Design review of a minibinder against a Paenibacillus AraC-type protein

Target sequence: MANVKERYAPAWTDDSKRLVSAPSPFAKQSLFYVQEIGHFRTLPAYFTERERLDSYLIVFTLDGQGSLTYRGDAYSVSAGQWFWIDCMDYHHYRTHADRLWELLWVHFNGPSAKGYYDCFAEEGR

Starting binder sequence: ETFEELRELAKEFREAFEELVDNPSPEAEQKLISILEKLPIVMIEFARDSDDDDEDEEDEDEENFFVFSLDPVLSN

The two are predicted to dock like this:
Amino acid sequence: MANVKERYAPAWTDDSKRLVSAPSPFAKQSLFYVQEIGHFRTLPAYFTERERLDSYLIVFTLDGQGSLTYRGDAYSVSAGQWFWIDCMDYHHYRTHADRLWELLWVHFNGPSAKGYYDCFAEEGR
Amino acid sequence: ETFEELRELAKEFREAFEELVDNPSPEAEQKLISILEKLPIVMIEFARDSDDDDEDEEDEDEENFFVFSLDPVLSN
Repeated sequence: MANVKERYAPAWTDDSKRLVSAPSPFAKQSLFYVQEIGHFRTLPAYFTERERLDSYLIVFTLDGQGSLTYRGDAYSVSAGQWFWIDCMDYHHYRTHADRLWELLWVHFNGPSAKGYYDCFAEEGR
Repeated sequence: ETFEELRELAKEFREAFEELVDNPSPEAEQKLISILEKLPIVMIEFARDSDDDDEDEEDEDEENFFVFSLDPVLSN
């Protein structure tokens, strides 16, 4: 929290939805817990730029186009594509202004989350 | 195959999320959690299928549930 660097424009439609999880004591002892989930239909100004958040993020693109800069590399995502990032590292993502990004996303963590991400990242090397 | 499995999981995720928002219940919560617990596993399998693969065979823990708060929080 104290070291989170975050800039964002909360530009999404009124029918976008977002839930924040309050994990039970049993869930915190589990290997995996959900922190926050959402379904956003973005507006042209939407972006997030962040680092040092203790969280993993998986995003699925339902429609439109997004761009992601993560650990110095740039990606474009369109319908049907996913990304999975460790939010401790620098990341910036935003909507394409003319093809507005519709995305489904989950922030999660837990004792197993790092192991899952490390496994995923090594396969993608 | 695995790509289509990820697309199907995305559909299931969307539908379960909307159901939980519209009609909160323990059953809706559990359905969504079960989908989200599969998601990283299927993504790892997808990454493996794109090239050479080794499997994992360990997962023993688990049948936990989460309790969601419906209070909105601005962070993402």

The target was an AraC-type arabinose-binding/dimerisation domain-containing protein from Paenibacillus, possibly a single domain of it. The starting binder met it with two helices, which were followed by a long, acidic tail. Helix 1 lay across target strands bearing L19, I37, F60, L62, L104 and V106. Helix 2 covered an aromatic patch formed by target F32, W82, W84, Y116 and F120.

The structures were computed rather than measured, and every effect on binding was likewise a call based on how a prediction rated the interface. Each design was built on the best one so far, called the baseline, and compared with it. All substitutions were in the binder.

1. A10I enlarged a helix 1 alanine that touched target F60 and W82. Introducing it was predicted to raise binding, and it became the baseline. I10 kept F60 but not W82, and the pose shifted. Binder F13 and L39 reached target F60 and binder L36 reached target I37, while L39 left target I58 and W82. The larger nonpolar side chain probably helped gather a hydrophobic cluster around the F60 ring.

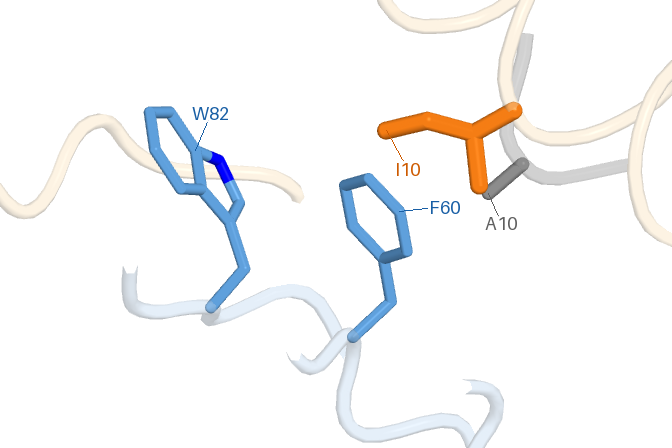
A10I beside target F60 and W82, with the old side chain gray, the new one orange and target residues blue. In every panel, a dashed line is a polar contact in that particular model; the discussion ignores those that don't recur across predictions.

2. R14K/F17Y/V73L changed helix 1 and the tail. R14 had rested against target L62 and L104 and formed a salt bridge with E102, close to the like-charged R41. F17 had touched target K17, L19 and I37 through H39, while V73 had no steady partner. The combination was expected to weaken binding and was dropped. K14 kept the leucines but lost the salt bridge, Y17 added target L104 and hydrogen bonds to the backbone of K17 and H39, and L73 stayed free. As the pose moved, binder F13 lost target V106 and binder V21 lost target L19. The losses may have outweighed the new bonds, but no single substitution could be blamed.

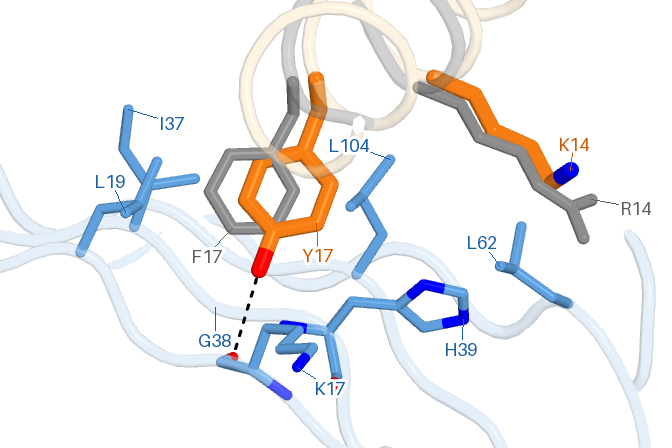
F17Y and R14K with target K17, L19, I37, G38, H39, L62 and L104.

3. P40L replaced a helix 2 proline lying against target F32, W84 and Y116. Its modelled binding was judged better than the baseline's, and it was carried forward. L40 kept those partners and added target F108. In the adjusted pose, binder L36 traded target V34 and I37 for F108, binder I33 met target F32, and binder F17 met target L104. Leucine probably filled the aromatic patch more fully, and it may also have steadied the helix by restoring the backbone hydrogen bond that proline cannot donate.

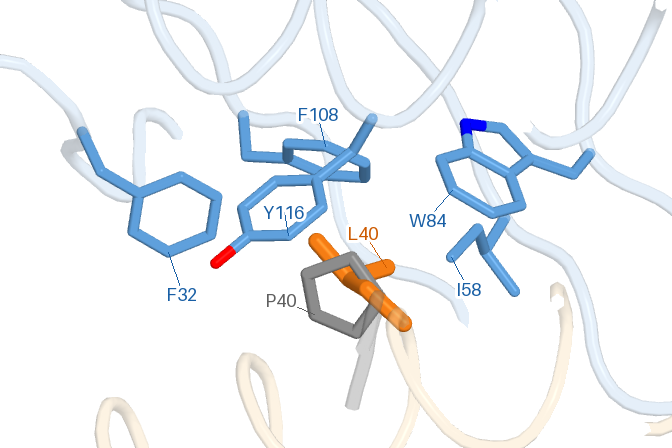
P40L among target F32, I58, W84, F108 and Y116.

4. V73M lengthened a tail residue that had no lasting contact with the target. With it installed, the binder was predicted to be about equivalent, and the baseline stood. The pose shifted, but methionine found no partner either, which likely explained the result.

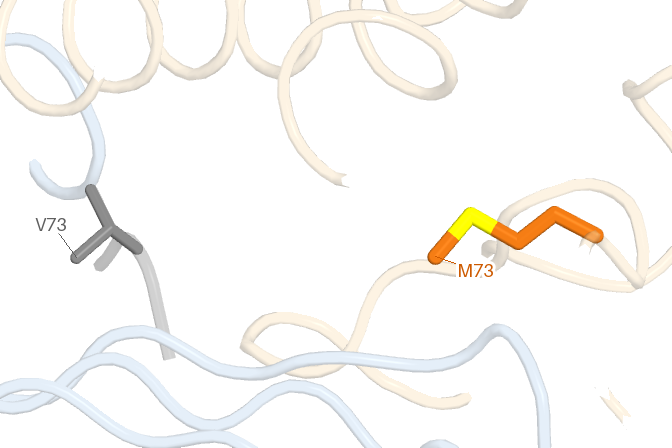
V73M, with the old binder laid onto the new pose and no target residue near enough to draw.

5. R14S shortened the helix 1 arginine, which in this baseline touched target L62 and L104 without the E102 salt bridge. The computed outlook was neutral, and it was not kept. Serine only grazed L104. The pose moved, separating binder F13, F17 and V21 from target F60, L104 and K17, respectively. Evidently neither a long side chain nor a positive charge was essential here.

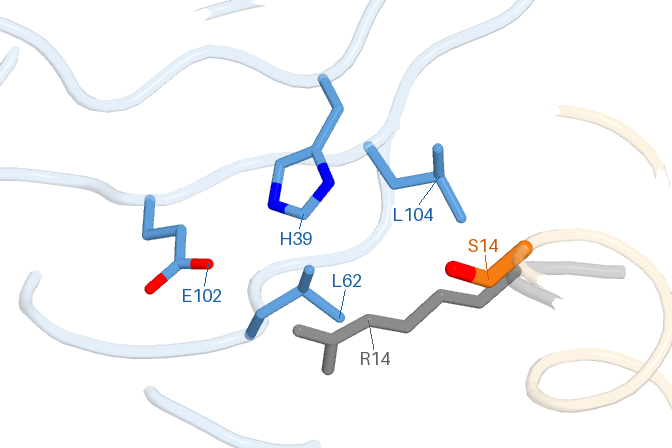
R14S near target H39, L62, E102 and L104.

6. M43I put a branched residue in helix 2, where methionine reached target I58, F60, W82 and W84. On evaluation, it was predicted to bind more weakly than the baseline and was set aside. I43 lost I58 and picked up target F120, and the shifted pose took binder F13 off target F60. Methionine's longer, flexible chain probably reached into the site in a way that isoleucine, branched next to the backbone, could not.

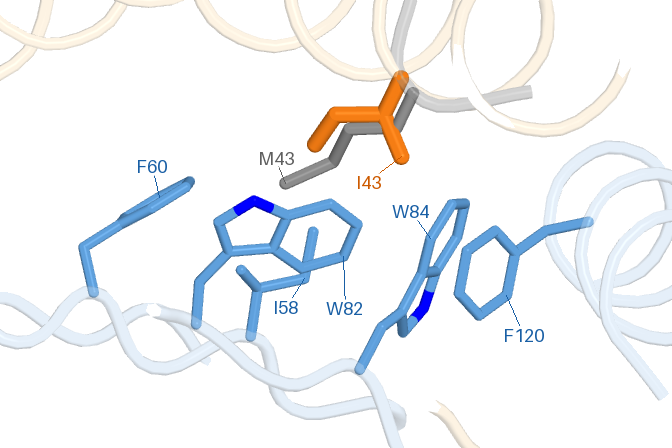
M43I among target I58, F60, W82, W84 and F120.

7. F17Y/E63V/F65P combined a helix 1 substitution with two in the tail. F17 had touched target K17, L19, I37 through H39, and L104, whereas E63 and F65 had no stable contacts. Introducing the set was predicted to raise binding, and it became the baseline. Y17 gave up K17 and L19, V63 remained free, and P65 brushed target F120. In the new pose, binder E29 hydrogen-bonded to target S21, binder E37 met target Y116 and binder N64 met target Y75, while binder V21 left target K17. Removing a charge and adding a rigid proline may have helped the tail settle. The credit belonged to the whole set, particularly as F17Y had also appeared in the unfavorable design 2.

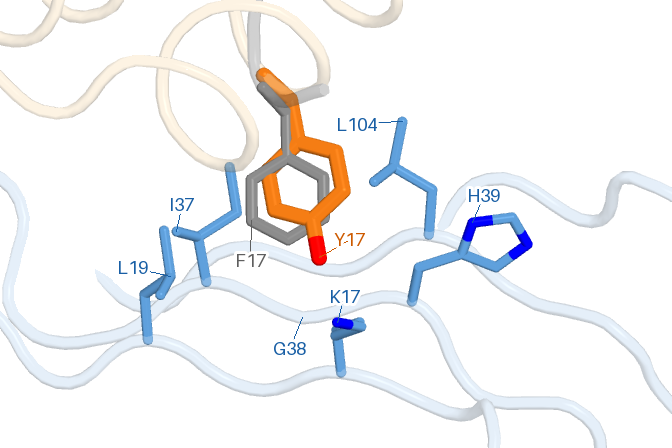
F17Y with target K17, L19, I37, G38, H39 and L104.

8. E62Y exchanged a tail glutamate with no steady partner for an aromatic residue. The expectation was that binding stayed about the same, so the baseline was retained. Y62 did not engage the target either, suggesting that a ring offered little without a surface to rest on.

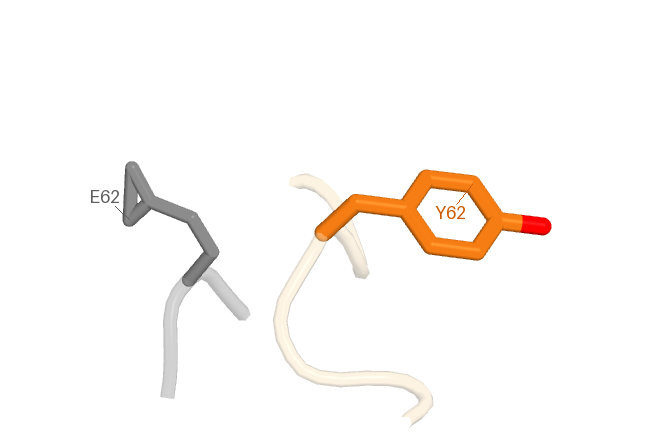
E62Y, with the old binder overlaid on the new pose and no target residue within drawing range.

9. V73M was tried on the current baseline, where the tail valine still had no regular contact. Its computed binding was judged about equivalent, and it was not adopted. M73 again stayed unengaged, so the intervening tail substitutions had apparently given this position no new role.

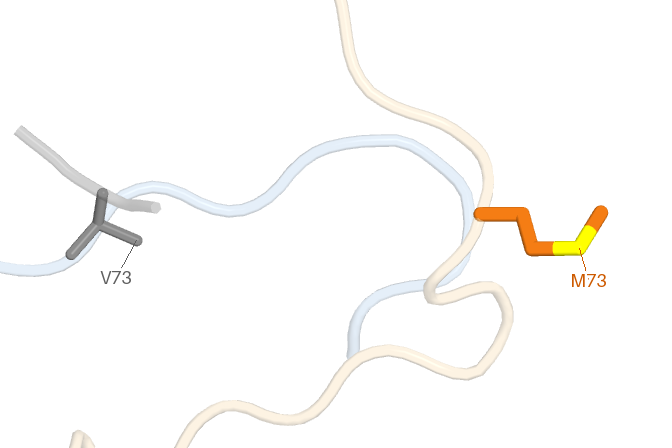
V73M, with the old binder superimposed on the new pose and no target residue close enough to show.

10. P24Q altered the loop between the helices, at a proline without a settled target contact. With glutamine installed, the binder was predicted to perform much as before, and the baseline was unchanged. Q24 just reached target L19, probably too lightly to matter. Unlike P40, this proline sat outside the helices and the main interface.

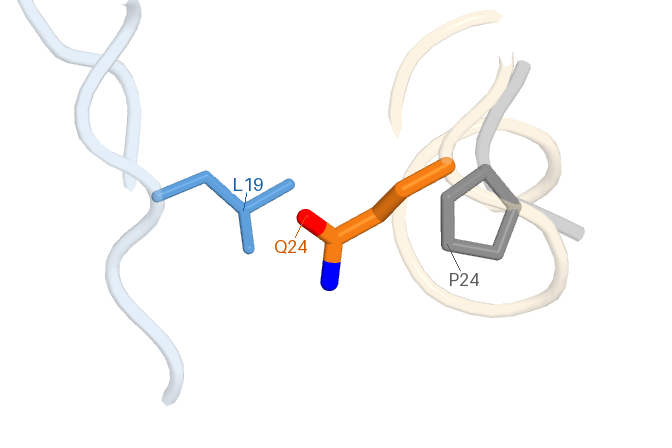
P24Q beside target L19.

11. E57G removed an acidic tail side chain that had no consistent partner. The predicted outlook was neutral, and glutamate stayed. Although the pose shifted, G57 formed no steady contact, so neither the lost charge nor the added flexibility seemed important.

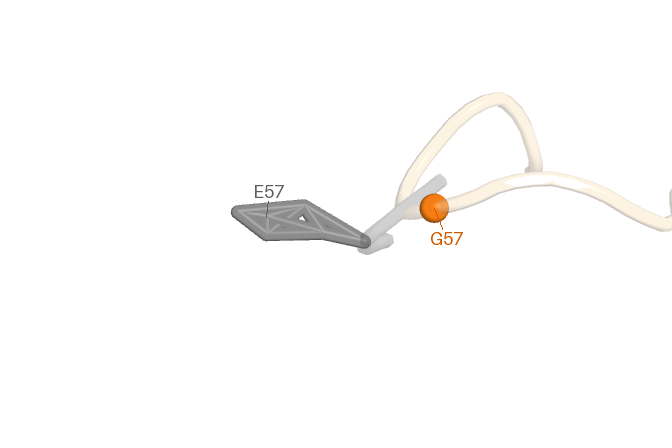
E57G, with no target residue near enough to draw.

12. V73Y placed a large aromatic residue at the unengaged tail valine. Once evaluated, it was expected to bind about as strongly as the baseline and was not kept. Tyrosine, like methionine, made no lasting contact, suggesting that extra size alone could not bring this position into the interface.

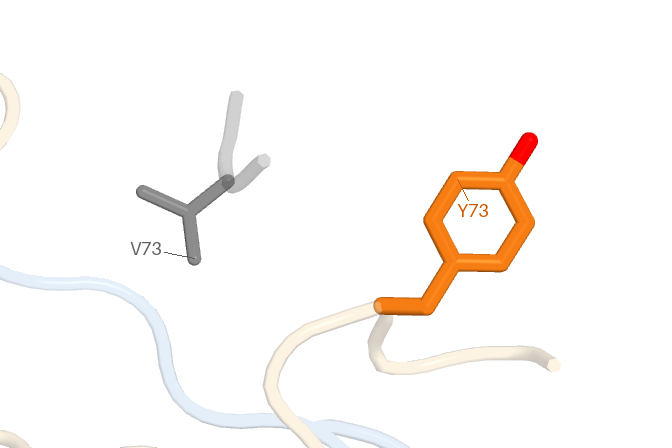
V73Y, with the old binder laid onto the new pose and no target residue close enough to appear.

13. A47V added bulk late in helix 2, where alanine touched target F120. Introducing it was predicted to leave binding intact, and the baseline remained. V47 touched the same ring, while binder I44 lost target W84. The extra methyl groups appeared to fit without finding a new partner.

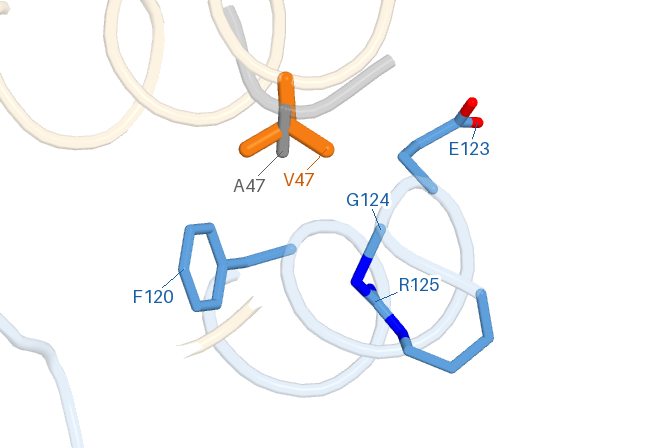
A47V near target F120, E123, G124 and R125.

14. I33T/L39M/D51A changed three helix 2 residues. I33 had leaned on target F32, L39 had skimmed target F60, and D51 had no steady contact. The prediction was for little change in binding, and the set was not carried forward. T33 held F32, M39 made fuller contact with F60, and A51 stayed free. These positions seemed tolerant, although opposing effects could have cancelled.

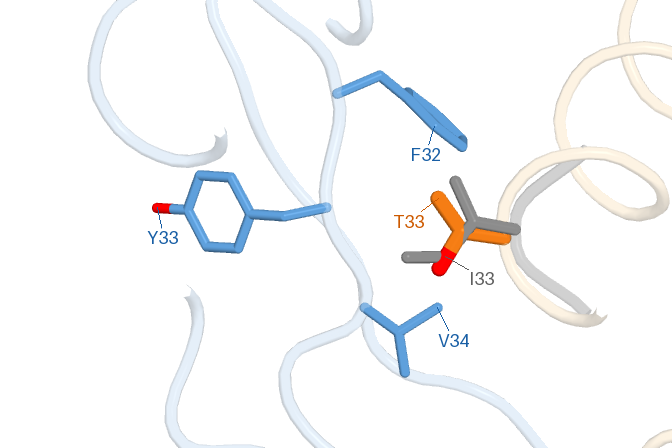
I33T beside target F32, Y33 and V34.

15. M43W/N64K/S69Q changed helix 2 and the tail. M43 had sat against target I58, F60, W82 and W84, while N64 and S69 had touched and hydrogen-bonded to target Y75 and Q81, respectively. Its modelled binding was judged far worse than the baseline's, and it was discarded. W43 kept only the target tryptophans, and neither K64 nor Q69 held a contact. The pose shifted, and although binder I10 gained target W82, binder F66 lost target Y70 and binder V67 lost target Y75 and V77. Tryptophan may have been too bulky for the methionine's space, and the longer tail residues may have spoiled the hydrogen-bond geometry. Their contributions could not be separated.

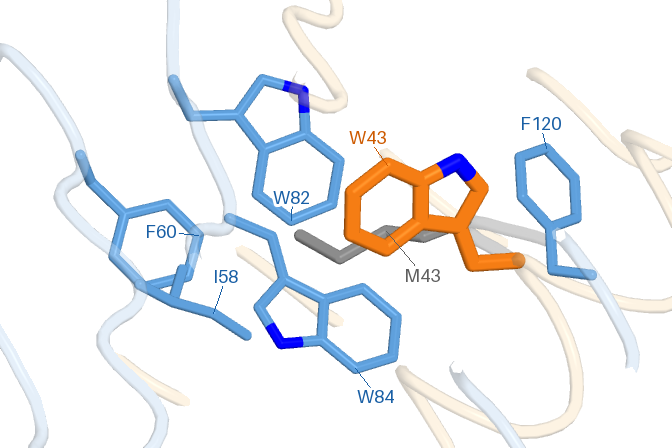
M43W among target I58, F60, W82, W84 and F120.

16. F68Y added a hydroxyl to a tail residue that lay against target W82 and F120 and shared a backbone-to-backbone hydrogen bond with W82. With it installed, the binder was predicted to be about equivalent, and phenylalanine stayed. Y68 preserved these interactions, and binder Y17 gained a hydrogen bond to the backbone of target K17. The ring and backbone, common to both residues, probably did the work at position 68.

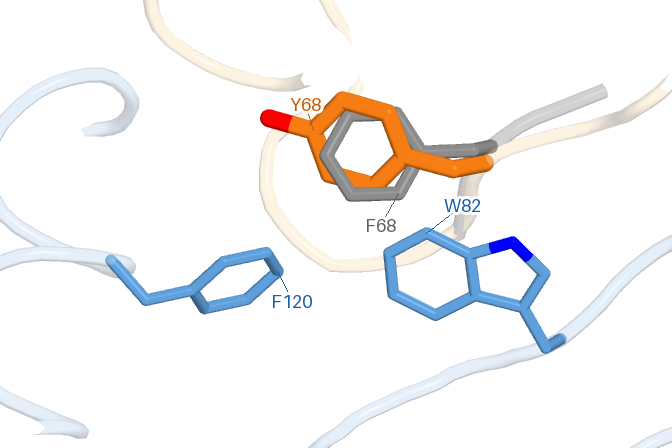
F68Y against target W82 and F120.

17. L36T/I41V/V73A shrank two helix 2 residues and one in the tail. L36 had contacted target F32, V106 and F108, I41 had touched target Y116, and V73 had been free. The computed outlook was neutral, and the baseline held. T36 exchanged F108 for target V34, V41 only brushed Y116, and A73 had no partner. The new V34 contact may have offset the lighter packing, but the contacts did not settle this.

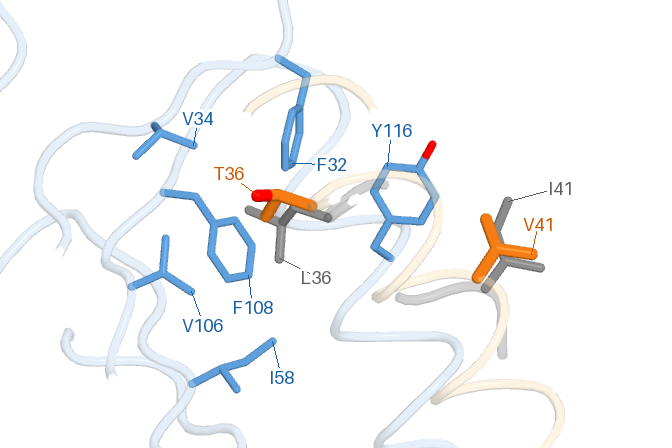
L36T and I41V with target F32, V34, I58, V106, F108 and Y116.

18. E29V replaced the helix 2 glutamate that hydrogen-bonded to target S21. On evaluation, it was predicted to bind about as strongly as the baseline and was not adopted. V29 had no steady contact, and binder E37 no longer lay against target Y116. Both interactions had appeared in design 7, so they were unlikely to be the main source of its gain.

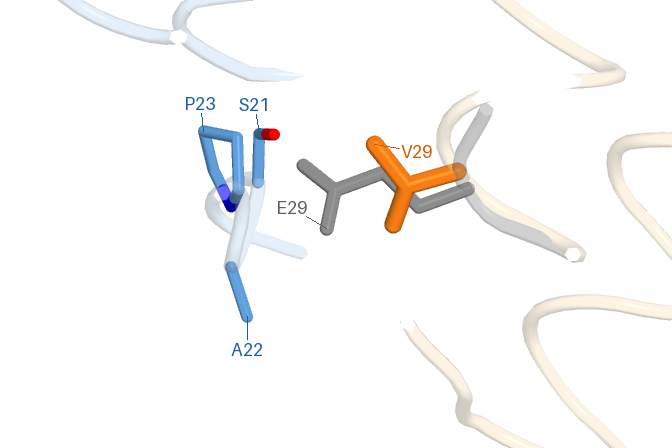
E29V near target S21, A22 and P23.

The best overall was design 7, carrying A10I/F17Y/P40L/E63V/F65P. It was predicted to bind far better than the starting binder, and its interface was modelled with confidence.

Final binder sequence: ETFEELRELIKEFREAYEELVDNPSPEAEQKLISILEKLLIVMIEFARDSDDDDEDEEDEDEVNPFVFSLDPVLSN

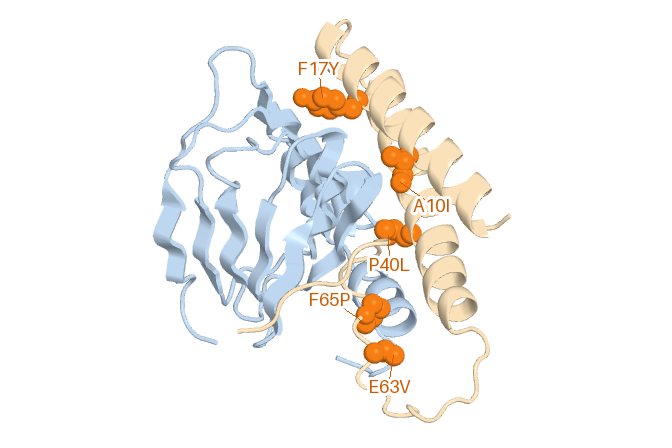
The final complex, with the target pale blue, the binder pale orange and the side chains that differ from the start as orange spheres.

For this target, the predictions favor a broad hydrophobic face spread over both binder helices. The clearest preferences are isoleucine over alanine at binder position 10, against target F60, and leucine over proline at 40, against target F32, W84, F108 and Y116. Position 43 favors a long, flexible methionine that reaches target I58. Isoleucine is best avoided there, and tryptophan is suspect, though it was tried only in combination. Binder F13 and an aromatic residue at 17 cover target I37 and L104, and binder I44 meets target W84, Y116 and F120, but positions 13 and 44 were never varied.

In the tail, the predictions favor keeping the short polar N64 and S69 for target Y75 and Q81, the nonpolar F66 and V67 beside them, and an aromatic residue at 68 against target W82. Longer residues at 64 and 69 warrant caution, and binder Y17, V63 and P65 are supported only as a set. The substitutions tried at binder positions 24, 29, 47, 57, 62 and 73 offered no predicted gain. Added bulk paid off where a small side chain already faced the target's aromatic surface, at 10 and 40, and did nothing at the unengaged tail positions 62 and 73.